The DUF402 domain-containing protein from Chloroflexota posed a problem of mixed chemistry. The site spread across strands, loops and a helical stretch, with nonpolar side chains lying among acidic residues, glutamines and exposed backbone. A nanobody had to cover the greasy parts without stranding polar groups away from water. All structures and outcomes here were computed rather than measured, with effects on binding predicted by assessing modelled interfaces.

Target sequence: MLLEVTIRKLLVNGDQWASWRGYHIPVSDQYFVIWTPMGTAMHWKPGTWTSVKHTLVYFWSDAWHTLHAHYNDQGTCIGVYCDVVLPQAYDKQTANVAPELVYIDLYVDVVVEEDFNVYTKDQEVFERAARKFPLVKQSRQQSYAALDLLEQQAKSWTGPFAVIPRQLPRTDFALLDPLTAAEILRSASPA

Starting nanobody sequence: EVQLLESGGGEVQPGGSLRLSCAASGFTVSLAAMSWYRQAPGKQREWVSVIMGGNITLYAESVKGRFTISRDNAKNTLYLQMSSLRAEDTAVYYCTSIGPIVGGRIKPGRYWGQGTLVTVKP

The two are predicted to dock like this:
Amino acid sequence: MLLEVTIRKLLVNGDQWASWRGYHIPVSDQYFVIWTPMGTAMHWKPGTWTSVKHTLVYFWSDAWHTLHAHYNDQGTCIGVYCDVVLPQAYDKQTANVAPELVYIDLYVDVVVEEDFNVYTKDQEVFERAARKFPLVKQSRQQSYAALDLLEQQAKSWTGPFAVIPRQLPRTDFALLDPLTAAEILRSASPA
Amino acid sequence: EVQLLESGGGEVQPGGSLRLSCAASGFTVSLAAMSWYRQAPGKQREWVSVIMGGNITLYAESVKGRFTISRDNAKNTLYLQMSSLRAEDTAVYYCTSIGPIVGGRIKPGRYWGQGTLVTVKP
């Protein structure tokens, strides 16, 4: 059985904004991939809702980004939501005991729509936060550099997007053993 | 239990240097975002520096070029090397952690030490 994990989105002040559970697919030693199937309860500060999409959530150590690739019931990618985040270190050796993955949001995002149109958003939210929090202000150069690079990479499907499948052959990953799930996902990922 | 214990504060002349230490227990410093804050008499607590994954660092404008944040993973200790000290650097310095992992679980929130006093004499 796949290892179940908890994902937590924190704000820069340490407050939890969201949490949900997913399944770790051990596809790579270079990043974590978490499968969040359709029907997953999403516990967000404004309220709890039920996910209407399958999602692969990607975490890289020491990176200024996380990526959420969304899929319909047919396994077709219908978009990617890309957060700019404070870099984190992720430790695979603690994965056997209710492992948790945290990211700290920096407000600005790249959105890849279903038709693969790409745009950026929430720069105004970032700038309001930067006026209030010196940490956010001092991160501006790195945050906008990450945002700009992600936008370019999203348009060309390069960099962190290169591992994201456009089409999954199945969507029942939570029922699979870890090695089978990883091999299927790895084979579906662009070369 | 998360514990953060600052040390290394004291009196120093303008232009002098000090190194602050923060010994952490109950969680691993290298896996957390670790920060220094300070509070001058009569003022609100203000952010000084953060060290994050990949040893990526950010500094408040008022200390950039004079202060260096670092950590020693073997000692589970955070440091702040302060140089070219000025009277306005006089404050109690606090070490903090956001969302530390304790017993395999994320502890949301920001956690504080008790502080160490730095006084820059006129």
């Amino acid at each position: 059985m796949l290892l179940e994990v908890t994902i937590r989105k924190l704000l820069v002040n340490g407050d939890q904004w969201a949490s949900w559970r997913g399944y770790h697919i051990p596809v790579s030693d270079q990043y974590f991939v978490i499968w969040t199937p359709m029907g997953t309860a999403m516990h967000w500060k404004p309220g709890t809702w039920t996910s209407v999409k399958h999602t692969l959530v990607y975490f890289w150590s020491d990176a200024w980004h996380t990526l959420h690739a969304h899929y319909n019931d047919q396994g077709t990618c219908i978009g990617v939501y890309c957060d700019v985040v404070l870099p984190q270190a992720y430790d695979k050796q603690t994965a056997n005991v209710a492992p948790e993955l945290v990211y700290i949001d920096l407000y600005v995002d790249v959105v890849v729509e279903e038709d693969f149109n790409v745009y950026t958003k929430d720069q105004e939210v970032f700038e309001r936060a930067a006026r209030k929090f010196p940490l956010v202000k001092q991160s501006r150069q790195q945050s906008y550099a990450a945002l700009d690079l992600l936008e370019q990479q999203a348009k060309s499907w390069t960099g962190p997007f290169a591992v994201i499948p456009r089409q999954l052959p199945r969507t029942d990953f939570a029922l699979l053993d870890p090695l089978t799930a990883a091999e299927i996902l790895r084979s579906a990922s662009p070369a | 239990e998360v514990q953060l214990l600052e040390s290394g504060g004291g009196e120093v002349q303008p232009g002098g240097s000090l190194r602050l230490s923060c010994a952490a227990s109950g969680f691993t410093v290298s896996l957390a975002a670790m920060s220094w804050y300070r509070q001058a008499p009569g003022k609100q607590r203000e952010w000084v520096s953060v060290i994050m994954g990949g040893n990526i660092t950010l500094y408040a404008e008022s200390v950039k070029g004079r202060f260096t944040i670092s950590r020693d993973n073997a000692k589970n200790t955070l440091y702040l090397q302060m140089s070219s000290l000025r009277a306005e650097d006089t404050a109690v310095y606090y070490c903090t952690s956001i969302g530390p992992i304790v017993g395999g679980r994320i502890k949301p929130g920001r956690y504080w030490g008790q502080g160490t006093l730095v006084t820059v004499k006129p």

Numbering is sequential along each chain and follows no antibody scheme. In the starting model, the binder's CDR1 and CDR2 lay along the target loop from Leu86 to Asp91. CDR2 and the framework met the target helix around Leu135, while CDR3 reached the strands carrying Arg8, Glu100 and Ile104.

## Step 1: Gly53Lys

The binder's Gly53, in CDR2, formed a backbone-to-backbone hydrogen bond with target Pro87. Replacing it with lysine was expected to reduce affinity greatly, and the starting design remained the running best. The variant could not be placed reliably on the target, so its contacts were unknown. A long side chain may not have fitted where the two backbones met.

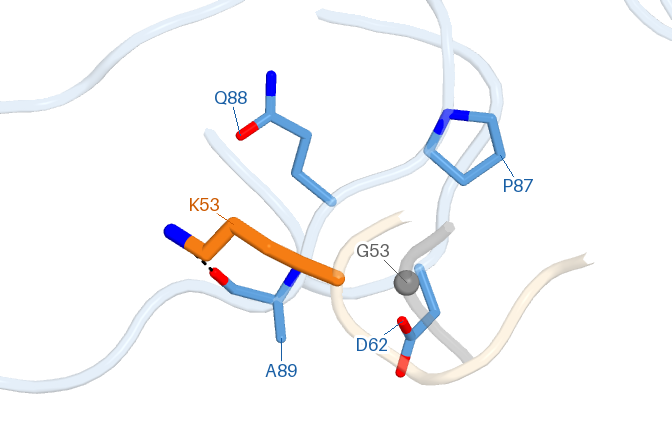
Gly53Lys, with the old residue in gray, the new one in orange and target Asp62, Pro87, Gln88 and Ala89 in blue. Only one of the repeated predictions is pictured each time, with dashes for its possible hydrogen bonds; the text counts only contacts that most of the models share.

## Step 2: Ile106Arg

In CDR3, arginine replaced Ile106, which rested against target Arg8, Glu100 and Val102 and made a backbone hydrogen bond to Glu100. The change was expected to reduce affinity and was dropped. Arg106 held no consistent contact with the target. Despite the nearby glutamate, the position probably suited a nonpolar group better than a positive charge beside Arg8.

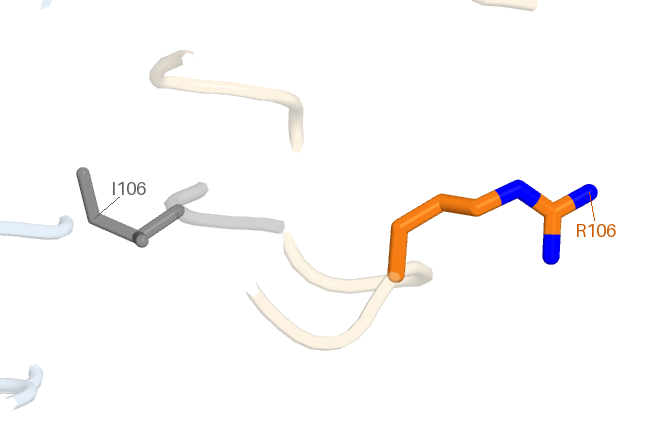
Ile106Arg, with the old binder laid onto the new pose and no target residue near enough to be drawn.

## Step 3: Ser30Arg

Ser30, in CDR1, only grazed target Ala89. Arginine here was expected to enhance affinity by a large margin, and the variant became the running best. Arg30 formed a salt bridge with target Asp91. Its length and charge apparently brought into play a carboxylate that serine had been too short to reach.

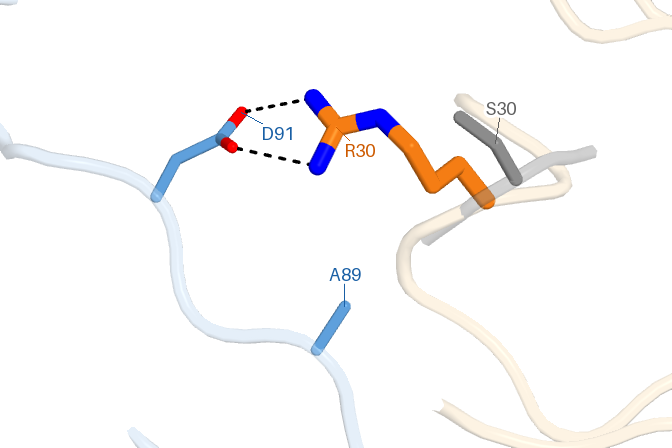
Ser30Arg beside target Ala89 and Asp91.

## Step 4: Gly103Leu

Leucine took the place of Gly103, a CDR3 residue in marginal contact with target Val97. Predicted affinity was essentially unchanged, so glycine stayed. Leu103 found no lasting partner, although binder Leu31 gained a backbone hydrogen bond to target Gln88. The added nonpolar surface presumably contributed little because it had nothing to lie against.

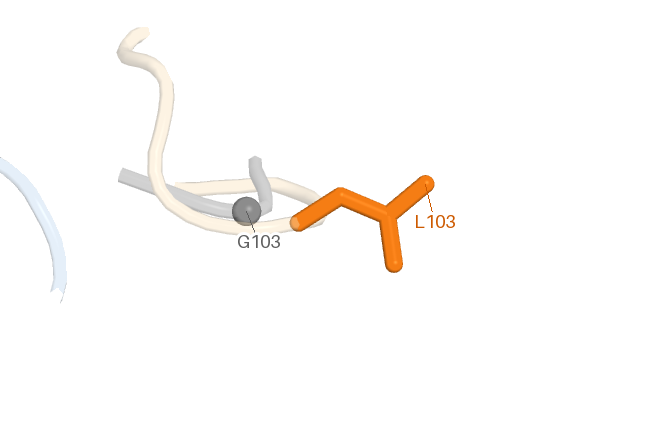
Gly103Leu, with no target residue close enough to appear.

## Step 5: Gly53Met

This step put methionine at binder position 53, where glycine hydrogen-bonded to the backbone of target Pro87. A large reduction in affinity was expected, and the running best stood. No dependable binding arrangement emerged. Since methionine is neutral, its resemblance to lysine in outcome pointed toward bulk or backbone geometry as the cause, more than charge.

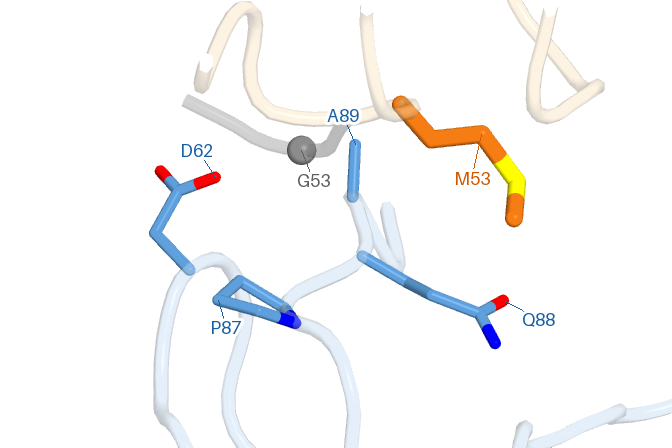
Gly53Met with target Asp62, Pro87, Gln88 and Ala89.

## Step 6: Gly53Arg and Leu58Ile

Two CDR2 residues changed together: Gly53, the backbone partner of target Pro87, became arginine, and Leu58, lying against target Gln138 and Ser139, became isoleucine. The pair was expected to reduce affinity sharply, and neither was kept. The modelled complex was too uncertain to assign contacts. Earlier results made Arg53 the likelier cause, but the effect of Ile58 could not be separated.

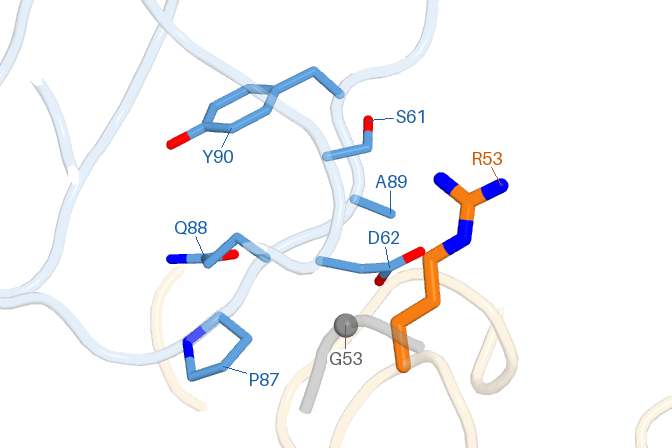
Gly53Arg among target Ser61, Asp62, Pro87, Gln88, Ala89 and Tyr90.

## Step 7: Leu58Gln

The binder's Leu58, resting on the target helix at Gln138 and Ser139, was exchanged for glutamine. This was expected to reduce affinity greatly, and leucine was retained. Gln58 hydrogen-bonded to target Ser139 and Gln142, but binder Trp47 lost contact with target Leu135. Elsewhere, binder Met52 met target Trp64, and binder Arg105 came near the like charge of target Arg8. The new hydrogen bonds probably did not repay the lost nonpolar packing, since polar groups must give up bonds to water to pair with each other.

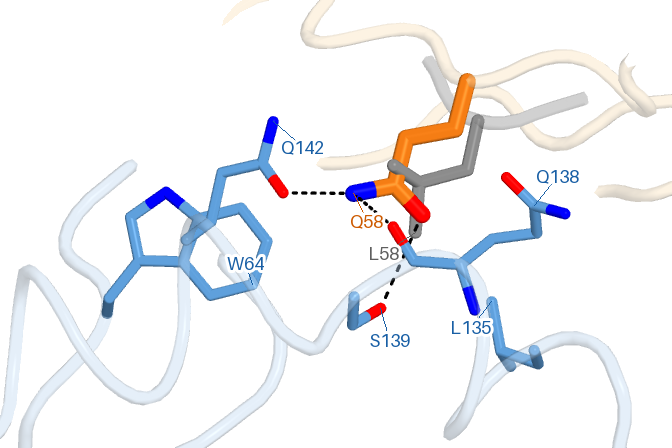
Leu58Gln near target Trp64, Leu135, Gln138, Ser139 and Gln142.

## Step 8: Ala33Pro and Gly53Asp

Proline replaced CDR1's Ala33, which brushed target Ile104, while aspartate replaced Gly53, the binder's link to target Pro87. Together they were expected to reduce affinity severely and were discarded. The binder shifted on the target, with Pro33 against Ile104 and Asp53 lacking a stable partner. Binder Leu31 and Pro108 lost their contacts with target Asp91 and Gln16, respectively, and binder Gly109 lost its backbone hydrogen bond to target Gly14. Removing Gly53 may have unseated the binder, though proline could also have contributed.

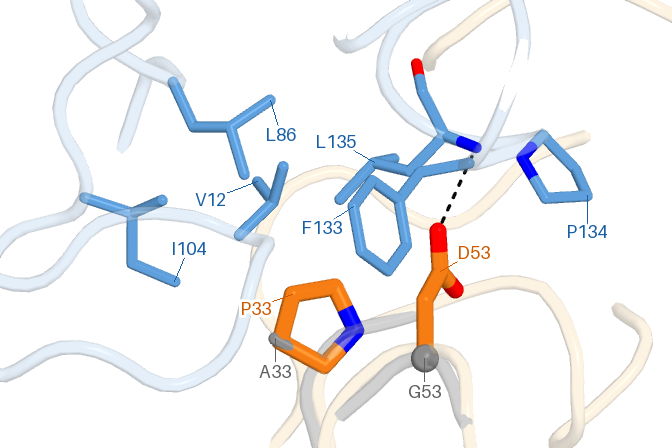
Gly53Asp and Ala33Pro, with the old binder laid onto the new pose, and target Val12, Leu86, Ile104, Phe133, Pro134 and Leu135.

## Step 9: Ala33Val

Binder Ala33, with its faint contact to target Ile104, was next changed to valine. The replacement was expected to enhance affinity and joined Arg30 in the running best. Val33 sat against both Gln88 and Ile104 of the target. Its two additional carbons likely filled space that alanine had left open, without burying a new polar group.

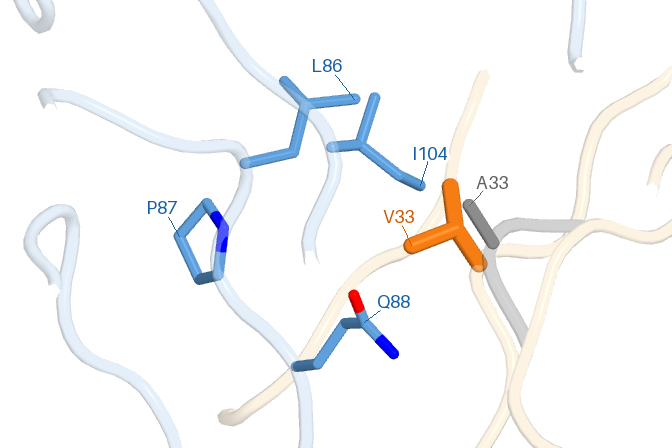
Ala33Val with target Leu86, Pro87, Gln88 and Ile104.

## Step 10: Gly53Thr

Threonine was tried in place of binder Gly53, still bonded to the backbone of target Pro87. The expected result was a large reduction in affinity, leaving the running best as it was. Thr53 touched target Gln88 and Ala89 and hydrogen-bonded to the Ala89 backbone, but the Pro87 bond was gone. Binder Leu31 lost Ala89, and binder Leu58 and Lys64 both lost target Gln138. Even a small side chain seemed to disturb the fit well beyond its own position.

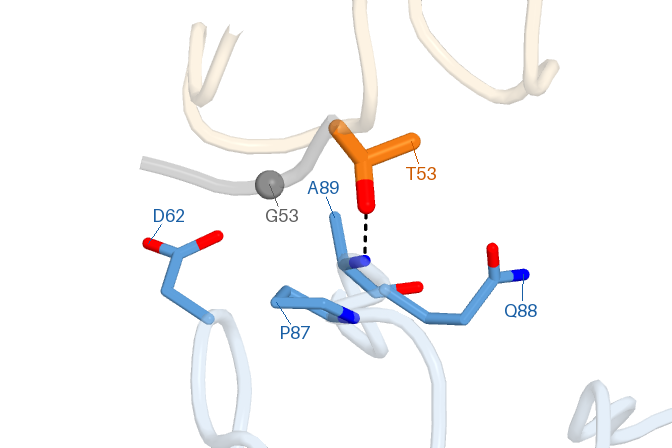
Gly53Thr beside target Asp62, Pro87, Gln88 and Ala89.

## Step 11: Ile101Tyr

Ile101, a CDR3 residue that just reached target Glu100, became tyrosine. Affinity was expected to stay about the same, and the replacement was not carried forward. Tyr101 lay against target Thr94 and Glu100 and hydrogen-bonded to the Glu100 backbone, while binder Leu31 also met Thr94. These added contacts did not explain the flat result.

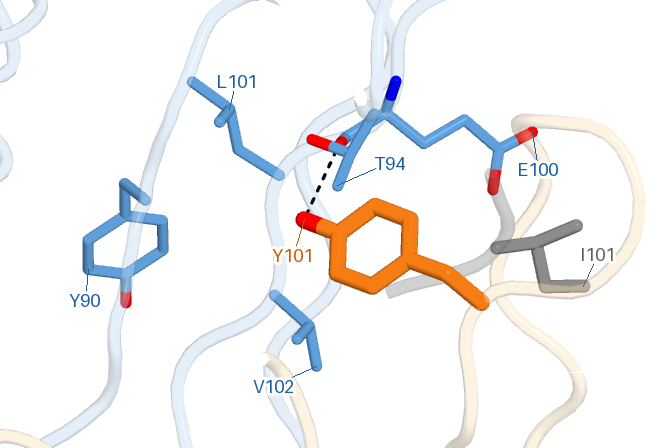
Ile101Tyr with target Tyr90, Thr94, Glu100, Leu101 and Val102.

## Step 12: Gly109Ile

In the model of the running best, CDR3's Gly109 made only light contact with target Gly14. Isoleucine brought no appreciable change in predicted affinity, so glycine remained. Ile109 leaned on target Leu10 and Gln16, binder Ile98 reached target Gly14, and binder Arg110 hydrogen-bonded to the backbone of target Asn13. There was evidently room for a side chain here, though a cost in loop conformation may have offset the new contacts.

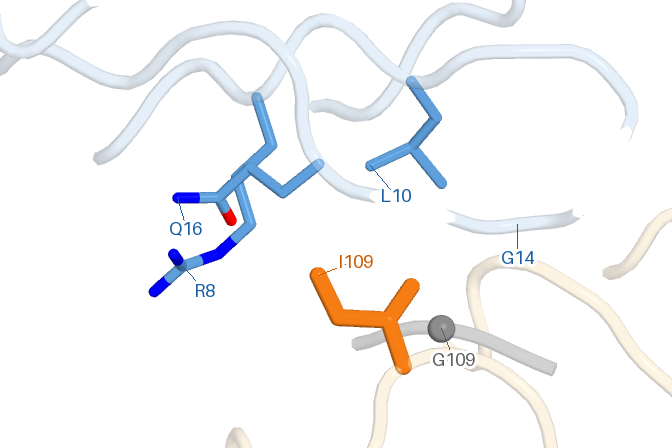
Gly109Ile near target Arg8, Leu10, Gly14 and Gln16.

## Step 13: Leu58Thr

Threonine replaced binder Leu58 where it met target Gln138 and Ser139. This was expected to reduce affinity substantially and was not kept. Thr58 only skimmed target Gln138 and Gln142. In the binder's framework, Trp47 lost target Leu135 and Lys64 lost its hydrogen bond to Gln138. Both polar replacements at position 58 had thus cost the same Trp47 contact, suggesting that leucine helped seat this face of the binder on the helix.

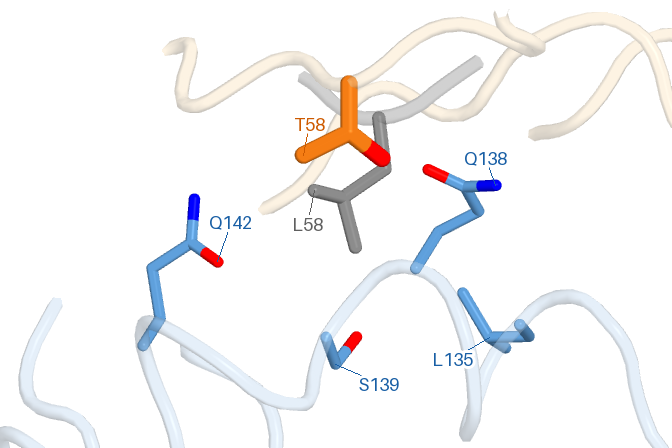
Leu58Thr with target Leu135, Gln138, Ser139 and Gln142.

## Step 14: Ile106Val and Arg110Met

Valine and methionine entered CDR3 together. Ile106 had no persistent target contact in the model of the running best, unlike in the starting model, and Arg110 hydrogen-bonded to the backbone of target Val12. The pair was expected to enhance affinity, and both passed into the running best. Val106 nestled against target Arg8, Glu100 and Val102, with a backbone hydrogen bond to Glu100. Met110 lightly touched target Val12, Asn13 and Gly14, and binder Pro108 gained contact with target Leu10. The smaller valine may have let the loop settle onto the strands, but neither replacement was tried alone, so the credit could not be assigned.

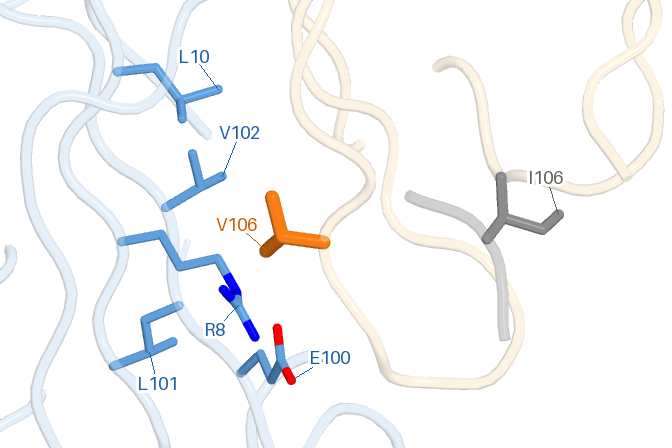
Ile106Val, with the old binder laid onto the new pose, beside target Arg8, Leu10, Glu100, Leu101 and Val102.

## Step 15: Gly53Thr and Gly104Val

Threonine replaced binder Gly53, paired with target Pro87, and valine replaced CDR3's Gly104, at the fringe of target Ala98, Pro99 and Glu100. The combination was expected to reduce affinity greatly, so both glycines stayed. Thr53 hydrogen-bonded to target Asp62 and contacted Asp62, Pro87, Gln88 and Ala89, while Val104 had no regular partner. Binder Val102 gained target Thr94, but binder Met52 lost target Trp64. At target Glu100, binder Arg105 lost its contact and Val106 its backbone hydrogen bond. Thr53 had been damaging alone and was probably sufficient to account for this outcome.

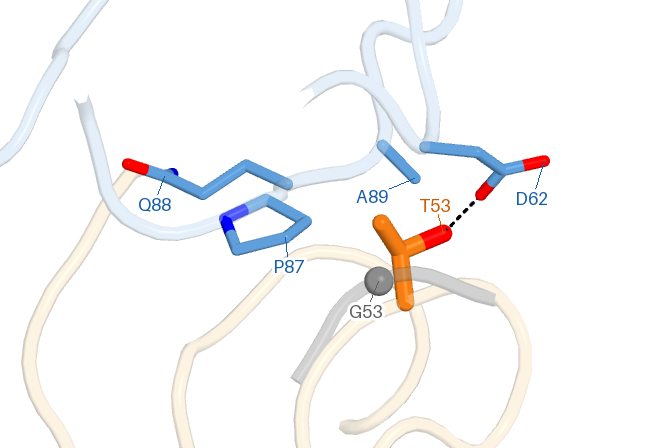
Gly53Thr among target Asp62, Pro87, Gln88 and Ala89.

## Step 16: Arg105Lys

Lysine replaced CDR3's Arg105, which by now lay against target Glu100 without the salt bridge of the starting model. Expected affinity held roughly level, and arginine was retained. Lys105 made the same contact with Glu100, as seemed reasonable for another long, flexible, positive side chain.

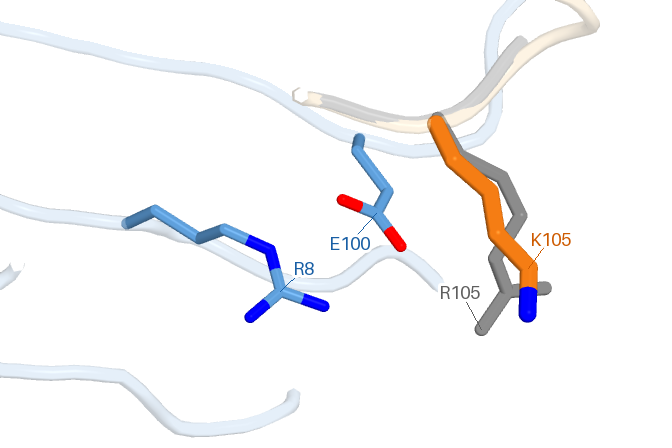
Arg105Lys beside target Arg8 and Glu100.

## Step 17: Arg105Tyr

The same binder arginine, alongside target Glu100, was then changed to tyrosine. Little difference in affinity was predicted, and the running best was unaltered. Tyr105 rested on target Pro99 and Glu100. That a neutral ring served about as well suggested that positive charge was dispensable here.

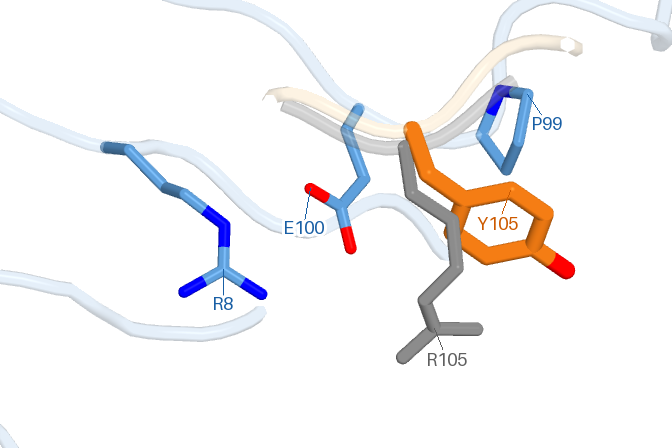
Arg105Tyr with target Arg8, Pro99 and Glu100.

## Step 18: Met52Ala

Met52, in CDR2, covered target Trp64, Leu86 and Pro87. Trimming it to alanine was expected to leave affinity much the same, and methionine was kept. Ala52 retained only Leu86, while binder Val33 also reached Leu86 and binder Ile101 met target Thr94. Those gains may have compensated, or methionine may have contributed less than its contacts implied.

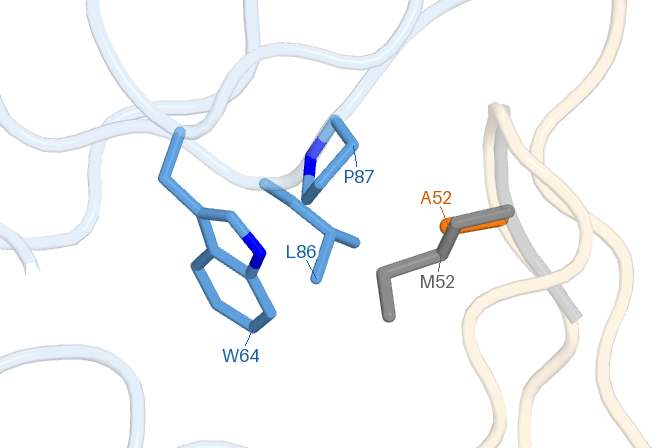
Met52Ala near target Trp64, Leu86 and Pro87.

## The resulting design

The best design overall carried Ser30Arg, Ala33Val, Ile106Val and Arg110Met. Together they were expected to enhance affinity greatly over the start, and the interface was predicted with confidence.

Final nanobody sequence: EVQLLESGGGEVQPGGSLRLSCAASGFTVRLAVMSWYRQAPGKQREWVSVIMGGNITLYAESVKGRFTISRDNAKNTLYLQMSSLRAEDTAVYYCTSIGPIVGGRVKPGMYWGQGTLVTVKP

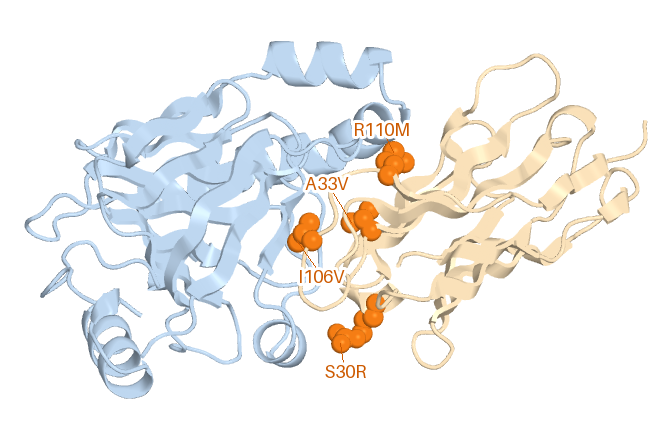
The whole final complex, with the target in pale blue, the binder in pale orange and side chains that differ from the start as orange spheres.

## What the predictions favored

Above all, the predictions favored keeping two CDR2 residues. Gly53 bonded to the backbone of target Pro87, and every variant with a side chain there fared far worse. Leu58 met the target helix alongside binder Trp47, Val50 and Lys64, which were never varied. Polar replacements at position 58 were strongly disfavored, even when they added hydrogen bonds.

In CDR1, the preference was for a long positive side chain at position 30, reaching target Asp91, and a compact nonpolar one at 33, against target Gln88 and Ile104. In CDR3, valine at 106 beside target Arg8, Glu100 and Val102 was favored together with Met110, whereas arginine at 106 was best avoided.

Binder positions 52, 101, 103, 105 and 109 tolerated the replacements tried without a clear gain, so extra contacts alone were a poor guide. The predictions favored a binder that paired with Asp91 and filled small nonpolar gaps while leaving the close backbone approach to Pro87 and the packing on the helix undisturbed.